Side-chain preferences of a minibinder against a bacterial FAS1 domain-containing protein

A methionine on a short helix lay at the centre of the binding site on this bacterial FAS1 domain-containing protein. A Pro-Ala-Gly loop led into the helix, and residues near the C-terminus completed the surface.

Target sequence: MSLLTSTSAYSGGHMGDKDHTMPSKDVVETAISAGNFETLAAALSAAGLVETLKSEGPFTVFAPTDEAFAMLPAGTVEMLLMPANKQKLIDILTYHVVAGDVKAADVIKLSSAETLNGQTVSIKILDGKVFINNATVTATDIESTNGIIHVIDTVLIPE

Starting minibinder, 63 residues: MTKTEKKILKKFEKWSLKQWRMFLRIIGPQNEELRKIRKIAKGKNDEAYYKIFLKEMKKIKAQ

Computed backbone of the complex, before any changes:
């Protein structure tokens, strides 16, 4: 039945065939170019992690949006960015990174993953949504030259 | 105290206890100022600890 969508199913908000193009940007450049990860980019720079995440990888990054960071108690990000808190910032940011090329199809098969921080995140699927700890995954499989980005709506805080 | 530090202090004053506890978890016990305040607040509940934190932060502002 062509009544509803047979010819227009592709118009569901996608720009072309999104991912047949080979990536030309690493995970850091990819996050910066998306435009809604400015806080993450500033945090990576302050933590001295930019060069680490530009290395060969592969890395899987659970990237919180600027809105996700804004949900933290007001003033907390500003405190974390101070040099005195650099190690804590490193601990938080490396908790968002898993070594390896872990696509969404692989994430949903796992109950946990070990991060570069050394601590694990839990992975749960509930009502068709994927949760990393208490964070909802809102976009998946954003490819880069050295890894994959999955977008989350909440900052992951290690133990 | 800088203009930025004054703005941050105003933000701290508006926290719920849940936000205070989250802040403590995020910044951790190695922060020098929190370590000093924990000594003052030894044996007190989370609400009293938060009030002492605000008091000590305001001392820095007043200098």
């Amino acid at each position: 039945m062509s009544l509803l969508t047979s010819t227009s199913a592709y118009s569901g908000g996608h720009m072309g065939d999104k991912d047949h193009t080979m990536p030309s940007k690493d995970v850091v450049e990819t996050a910066i170019s998306a435009g809604n990860f400015e806080t993450l980019a500033a945090a990576l720079s302050a933590a001295g992690l930019v060069e680490t995440l530009k290395s060969e990888g592969p890395f899987t990054v659970f990237a919180p949006t600027d809105e996700a960071f804004a949900m933290l108690p007001a003033g907390t990000v500003e405190m974390l960015l101070m040099p005195a808190n650099k190690q804590k910032l490193i601990d938080i940011l490396t908790y968002h990174v898993v070594a390896g090329d872990v696509k969404a199809a692989d994430v949903i098969k796992l109950s946990s993953a070990e991060t570069l921080n050394g601590q694990t995140v839990s992975i749960k699927i509930l009502d068709g949504k994927v949760f990393i700890n208490n964070a909802t995954v809102t976009a998946t499989d954003i490819e880069s030259t050295n890894g994959i980005i999955h977008v989350i709506d909440t900052v992951l805080i290690p133990e | 105290m800088t203009k930025t530090e004054k703005k941050i202090l105003k933000k701290f004053e508006k926290w719920s206890l849940k936000q205070w506890r989250m802040f403590l978890r995020i910044i951790g016990p190695q922060n020098e100022e929190l370590r000093k305040i924990r000594k003052i607040a030894k044996g007190k509940n989370d609400e009293a600890y938060y009030k002492i934190f605000l008091k000590e932060m305001k001392k820095i502002k007043a200098q």

All structures and effects on binding described here were estimates from a prediction model, and none was measured.

In the starting complex, binder Phe12, Phe23 and Ile27 surrounded that methionine, target Met79. On binder helix 1, Ile8 and Lys11 met target Glu78. Binder Trp15, Gln19 and Met22 gathered around target Pro73, while Arg25 and Ile26, on binder helix 2, reached target Ile157. Each mutant was compared with the parent sequence, meaning the best design up to that point.

The first mutant, K11I, was a far poorer predicted binder. Binder Lys11 had rested against target Ala74 and formed a salt bridge with Glu78. With isoleucine there, the model could not place the binder reliably, so the loss could not be traced to any contact. One possible contributor was that β-branched side chains are often less comfortable in a helix.

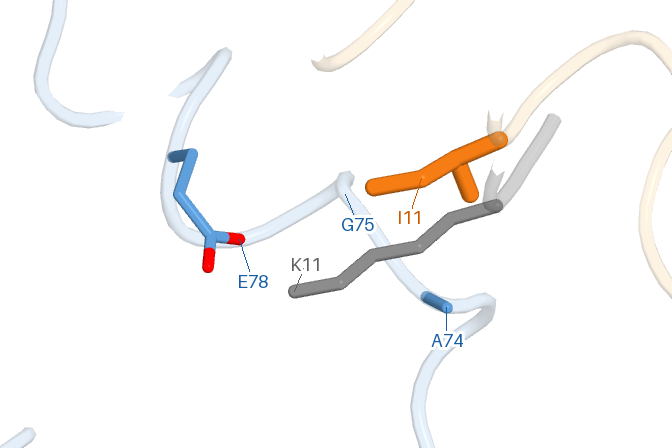
K11I is shown with the old side chain in gray, the new one in orange, and target Ala74, Gly75 and Glu78 in blue. Dashes in these pictures mark polar contacts in a single prediction; the text counts only contacts that most of the models share.

Q19L/F23M had a strongly negative predicted effect. Both positions lay on binder helix 2, where Gln19 had touched target Pro73 and Phe23 had covered target Thr76 and Met79. The mutant gave up a polar amide and a rigid aromatic ring together, and no dependable complex emerged to show which mattered more.

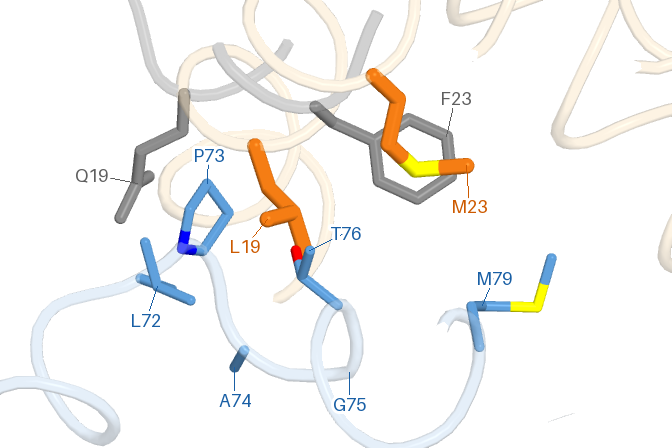
Q19L/F23M is laid onto the parent's pose beside target Pro73, Thr76 and Met79.

K11R/I27Y was much less likely to bind, by the model. Binder Ile27, at the end of helix 2, had fitted against target Met79 and Leu80. Tyrosine may have been too bulky for that spot, but the mutant's binding mode was uncertain, and the arginine replacing the lysine beside target Glu78 could equally have been responsible.

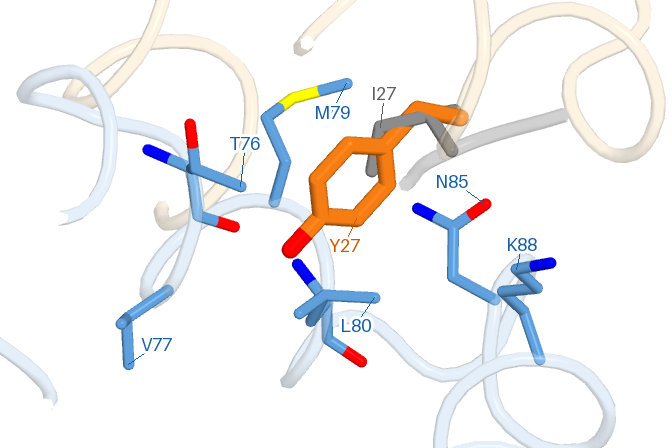
I27Y is superimposed on the parent's pose near target Met79, Leu80, Asn85 and Lys88.

I27M was predicted to boost binding. The new binder methionine kept the contact with target Leu80 and let go of Met79, so added contact did not explain the gain. An unbranched, flexible hydrophobic side chain may simply have settled more easily between the two helices. This mutant became the parent sequence.

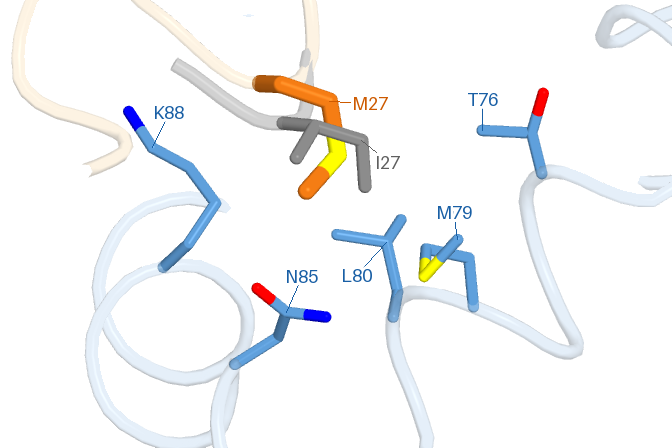
I27M appears with target Thr76, Met79, Leu80, Asn85 and Lys88.

With F12G, predicted affinity decreased. The ring of Phe12, on binder helix 1, had lain across target Gly75 and Met79, whereas glycine made no lasting contact. Binder Ile8 picked up both target residues and binder Leu9 also reached Met79, but these aliphatic neighbours apparently could not replace the ring. Glycine may also have loosened the helix.

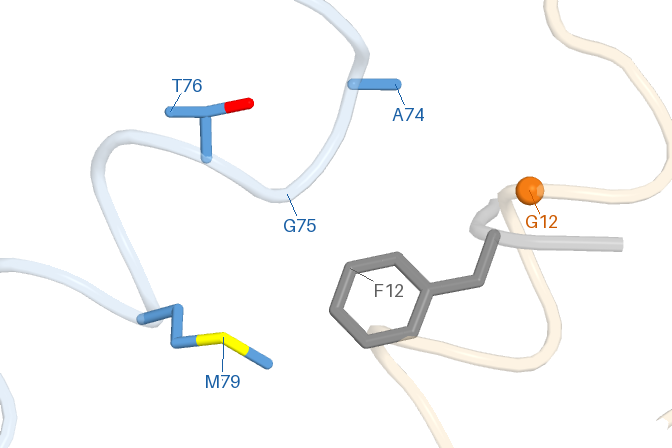
F12G is shown opposite target Ala74, Gly75, Thr76 and Met79.

F23L/N31L was predicted to diminish binding sharply, and the binder found no well-defined position on the target. Leucine offered less surface than binder Phe23 had presented to target Thr76 and Met79. In the loop after binder helix 2, it also could not supply the hydrogen bond that Asn31 had made to target Asn85. Either loss could have been costly.

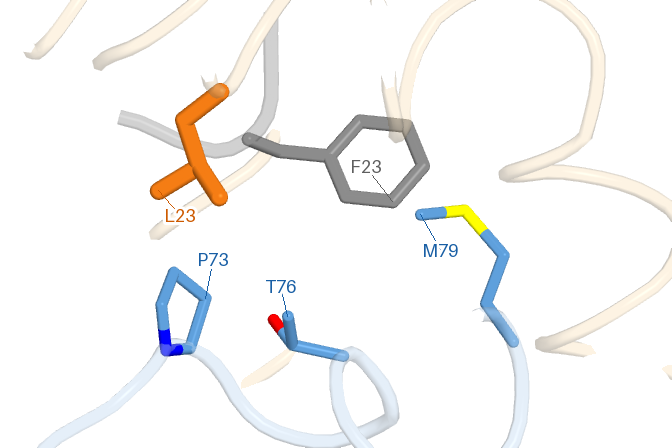
F23L is drawn with target Pro73, Thr76 and Met79.

K11R, this time alone, made a far poorer predicted binder. Arginine preserved the salt bridge to target Glu78 and the contact with Ala74, losing only a contact with target Gly75 that lysine made in this parent. So small a difference hardly explained so large a drop, but keeping the charge pair was evidently not sufficient.

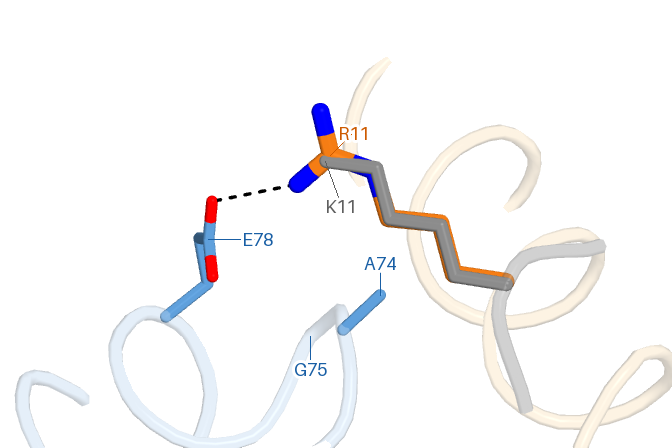
K11R is shown next to target Ala74, Gly75 and Glu78.

For K11I/F23S, the predicted effect was strongly negative, with no trustworthy arrangement of the two chains. Serine left a small polar group where binder Phe23 had covered target Thr76 and Met79, a poor match in principle. However, K11I had already been damaging by itself in the starting design, so the serine's share was unknown.

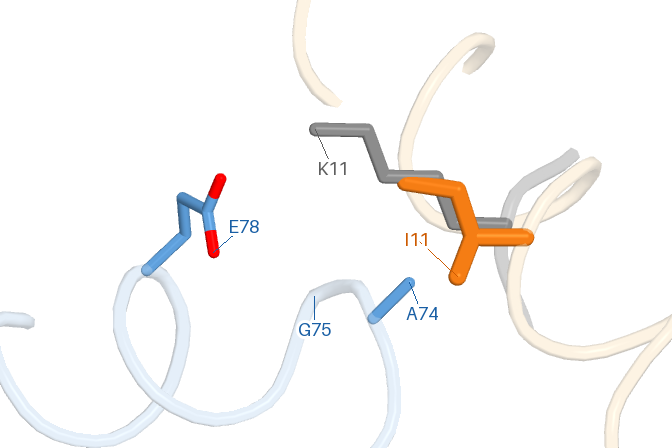
K11I is overlaid on the parent's pose with target Ala74, Gly75 and Glu78.

K61F was more likely to bind, by the model. Lys61, on binder helix 4, had made no consistent contact with the target. Phenylalanine there leaned on target Met82, in the loop after the central helix, and binder Met57 joined the group around target Met79. Aromatic rings pair well with methionine, and the substitution probably helped by extending the hydrophobic interface to another binder helix. The parent sequence now carried I27M/K61F.

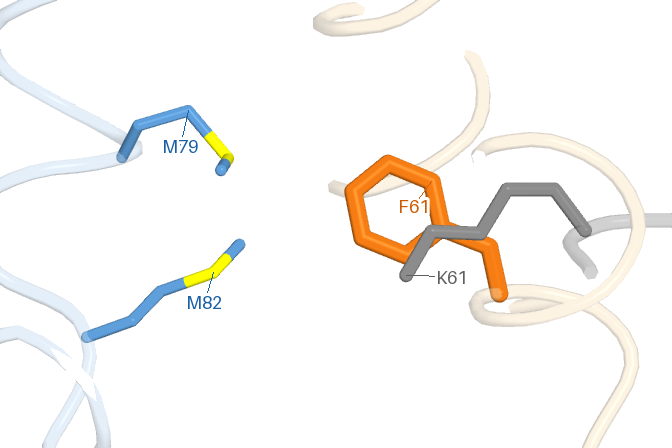
K61F appears alongside target Met79 and Met82.

I26M greatly decreased predicted affinity. Ile26, on binder helix 2, had sat between target Thr76 and Ile157. Methionine kept both partners and added target Leu72, while binder Met27 gained target Met79. The contacts alone therefore did not account for the result, and perhaps the compact shape of isoleucine mattered more here than reach.

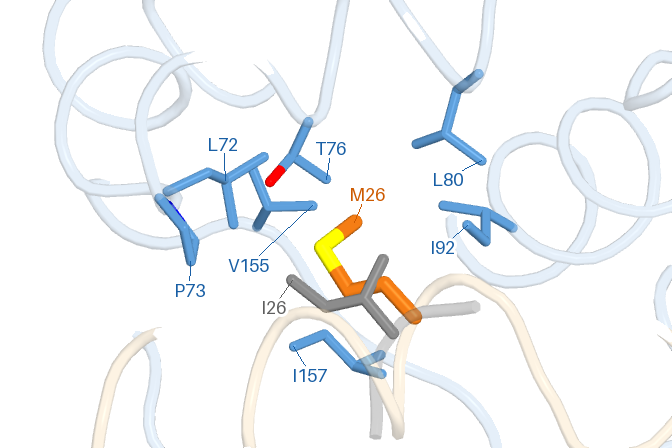
I26M is shown among target Leu72, Thr76, Leu80, Ile92 and Ile157.

Q19L/I26M was a much poorer predicted binder, for which the model settled on no convincing complex. The substitutions altered the binder side chains facing target Pro73 and the Thr76 and Ile157 pair. Since I26M had caused a large loss alone, this mutant said little about leucine at binder position 19.

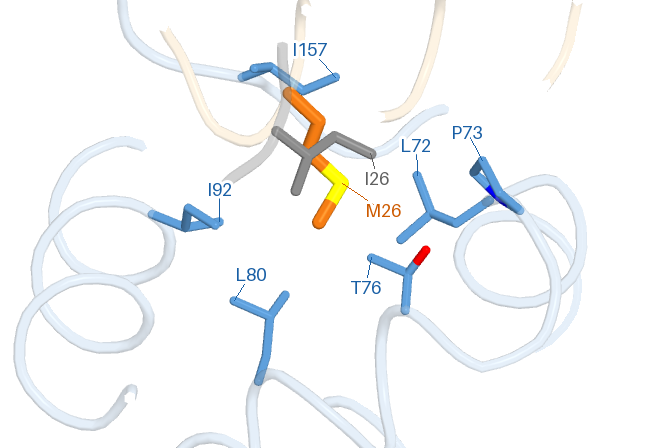
I26M from the double mutant is drawn with target Leu72, Pro73, Thr76 and Ile157.

G28L had a negative predicted effect. Gly28, in the loop after binder helix 2, had only grazed target Lys88. Leucine found no stable partner, although the backbone of binder Ile26 gained a hydrogen bond to that lysine. A hydrophobic side chain probably had little to offer this charged edge of the site.

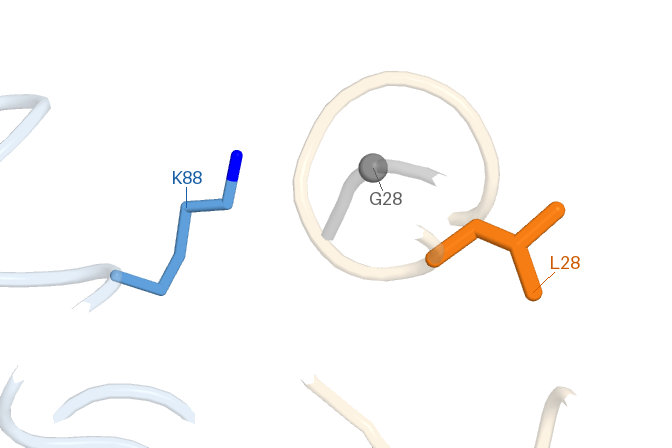
G28L is shown with target Lys88.

K11T/G28W was predicted to diminish binding greatly. Binder Thr11 retained target Ala74 but lost Gly75 and the salt bridge to Glu78, and binder Trp28, for all its size, merely brushed target Lys88. A β-branched residue in the helix and a large ring with little to cover were both plausible liabilities, and they were not tested apart.

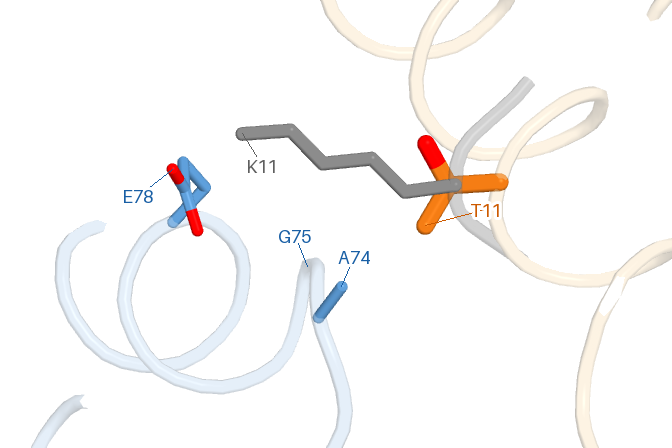
K11T appears beside target Ala74, Gly75 and Glu78.

K11E left predicted affinity about the same. Glutamate still touched target Ala74, but the Gly75 contact and the salt bridge to Glu78 were gone. That even a charge reversal was tolerated suggested that the salt bridge contributed little, and that the earlier losses at binder position 11 had other causes. The substitution was not carried forward.

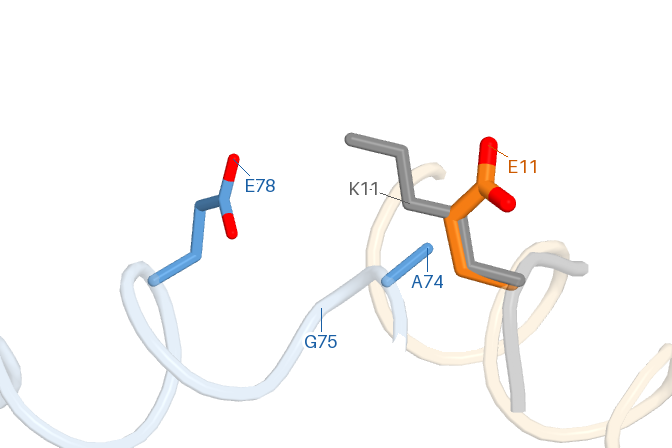
K11E is drawn with target Ala74, Gly75 and Glu78.

With K11A/G28Q, predicted affinity increased. Binder Ala11, small and well suited to a helix, kept only the contact with target Ala74. Binder Gln28 formed hydrogen bonds to target Lys88 and the backbone of Pro158, where glycine had scarcely engaged. Binder Gln30 also came against target Lys88, and binder Leu34 against target Met79. An amide that both donates and accepts hydrogen bonds seemed a good match for this polar edge, although neither substitution was tested alone. Both entered the parent sequence.

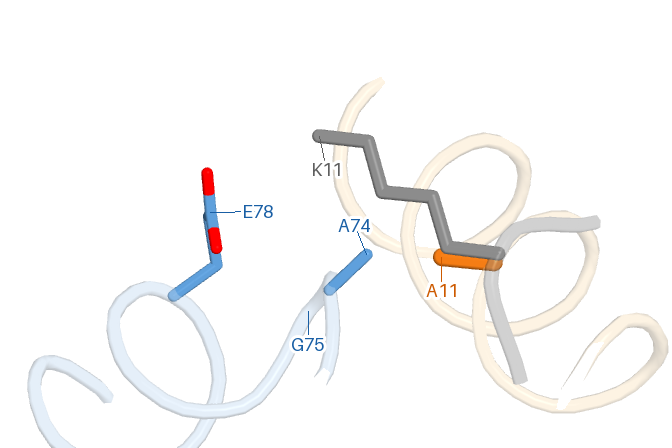
K11A is shown facing target Ala74, Gly75 and Glu78.

The predicted effect of W20F was neutral. Although it lay on binder helix 2, position 20 did not regularly touch the target with either ring, which probably explained the tolerance. The contact between binder Leu34 and target Met79 disappeared at no evident cost. The parent sequence kept Trp20.

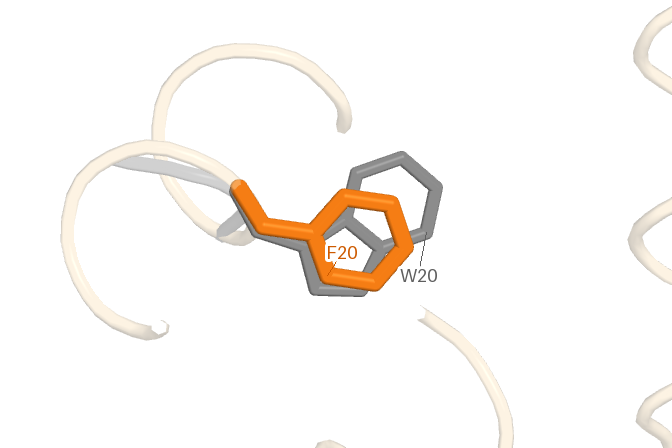
W20F is shown with no target residue near enough to be drawn.

Q19I was far less likely to bind, by the model. Isoleucine still met target Pro73, but contacts shifted across the interface. Binder Phe12 lost target Gly75, binder Ile26 lost target Thr76, and binder Arg25 lost a salt bridge to target Glu159. New contacts from binder Ile8 to target Met79 and from binder Phe23 to target Pro73 did not compensate. The branched side chain may have changed how the whole binder was seated.

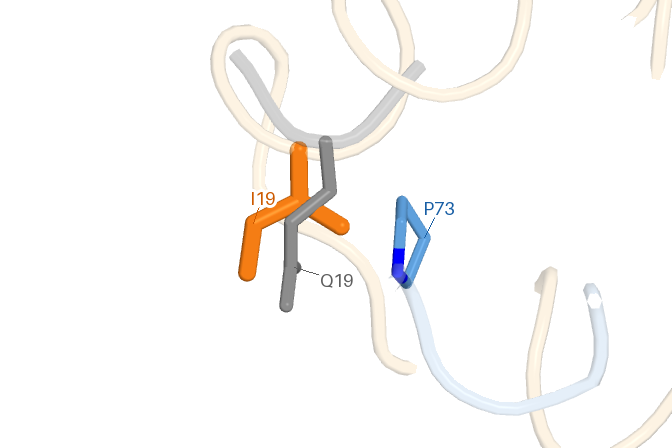
Q19I appears next to target Pro73.

N31Q/L34P had a large negative predicted effect. Binder Asn31 had rested on target Ala84 and hydrogen-bonded to Asn85, whereas the longer glutamine only skimmed target Lys88. Proline in binder helix 3 gave up the contact of Leu34 with target Met79, and binder Gln28 lost its hydrogen bond to target Lys88. A misplaced amide, a helix distorted by proline, or both could have disturbed the binder loop.

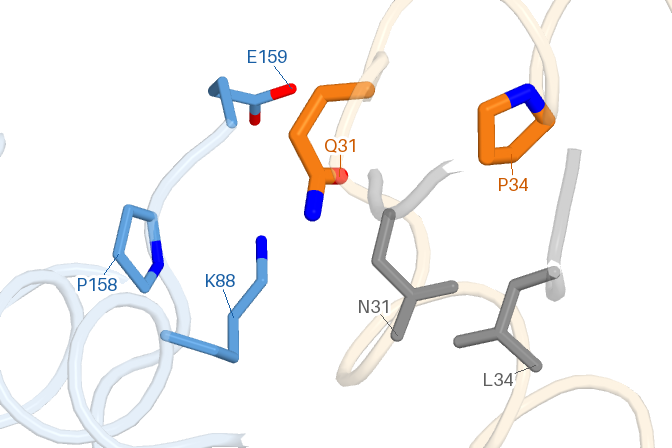
N31Q/L34P is shown with the old binder laid onto the new pose, near target Lys88, Pro158 and Glu159.

The best design overall carried K11A/I27M/G28Q/K61F. It was a far better predicted binder than the starting sequence, and its interface was modelled with confidence.

Final sequence: MTKTEKKILKAFEKWSLKQWRMFLRIMQPQNEELRKIRKIAKGKNDEAYYKIFLKEMKKIFAQ

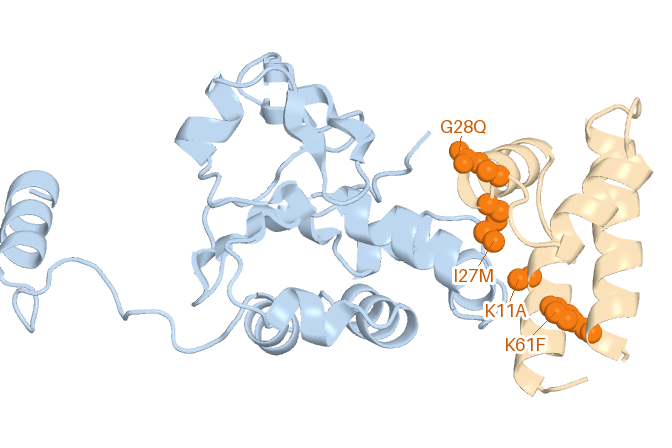
The final complex is shown with the target in pale blue, the binder in pale orange, and the K11A/I27M/G28Q/K61F side chains as orange spheres.

Taken together, the predictions favored a hydrophobic face built around target Met79. Binder Phe12 and Phe23 supplied its aromatic centre, with Leu34 and Met57 alongside, although Phe23 was only ever replaced in double mutants. Shape mattered nearby: the model preferred flexible methionine at binder position 27 against target Leu80, compact isoleucine at 26 against target Thr76 and Ile157, and phenylalanine at 61 against target Met82. Binder Trp15, Gln19 and Met22 enclosed target Pro73. At the polar edge, the favored design used amides, with binder Gln28 reaching target Lys88 and Pro158 and binder Asn31 reaching target Asn85, while binder Arg25 paired with target Glu159. Binder position 11 needed no positive charge and accommodated alanine against target Ala74.

The predictions argued against isoleucine or arginine at binder position 11, removing the ring at 12, isoleucine at 19, methionine at 26, bulky hydrophobic residues at 28, and glutamine at 31 combined with proline at 34. They favored side chains that matched the local shape and polarity, and an added contact or a preserved salt bridge did not by itself make a better predicted binder.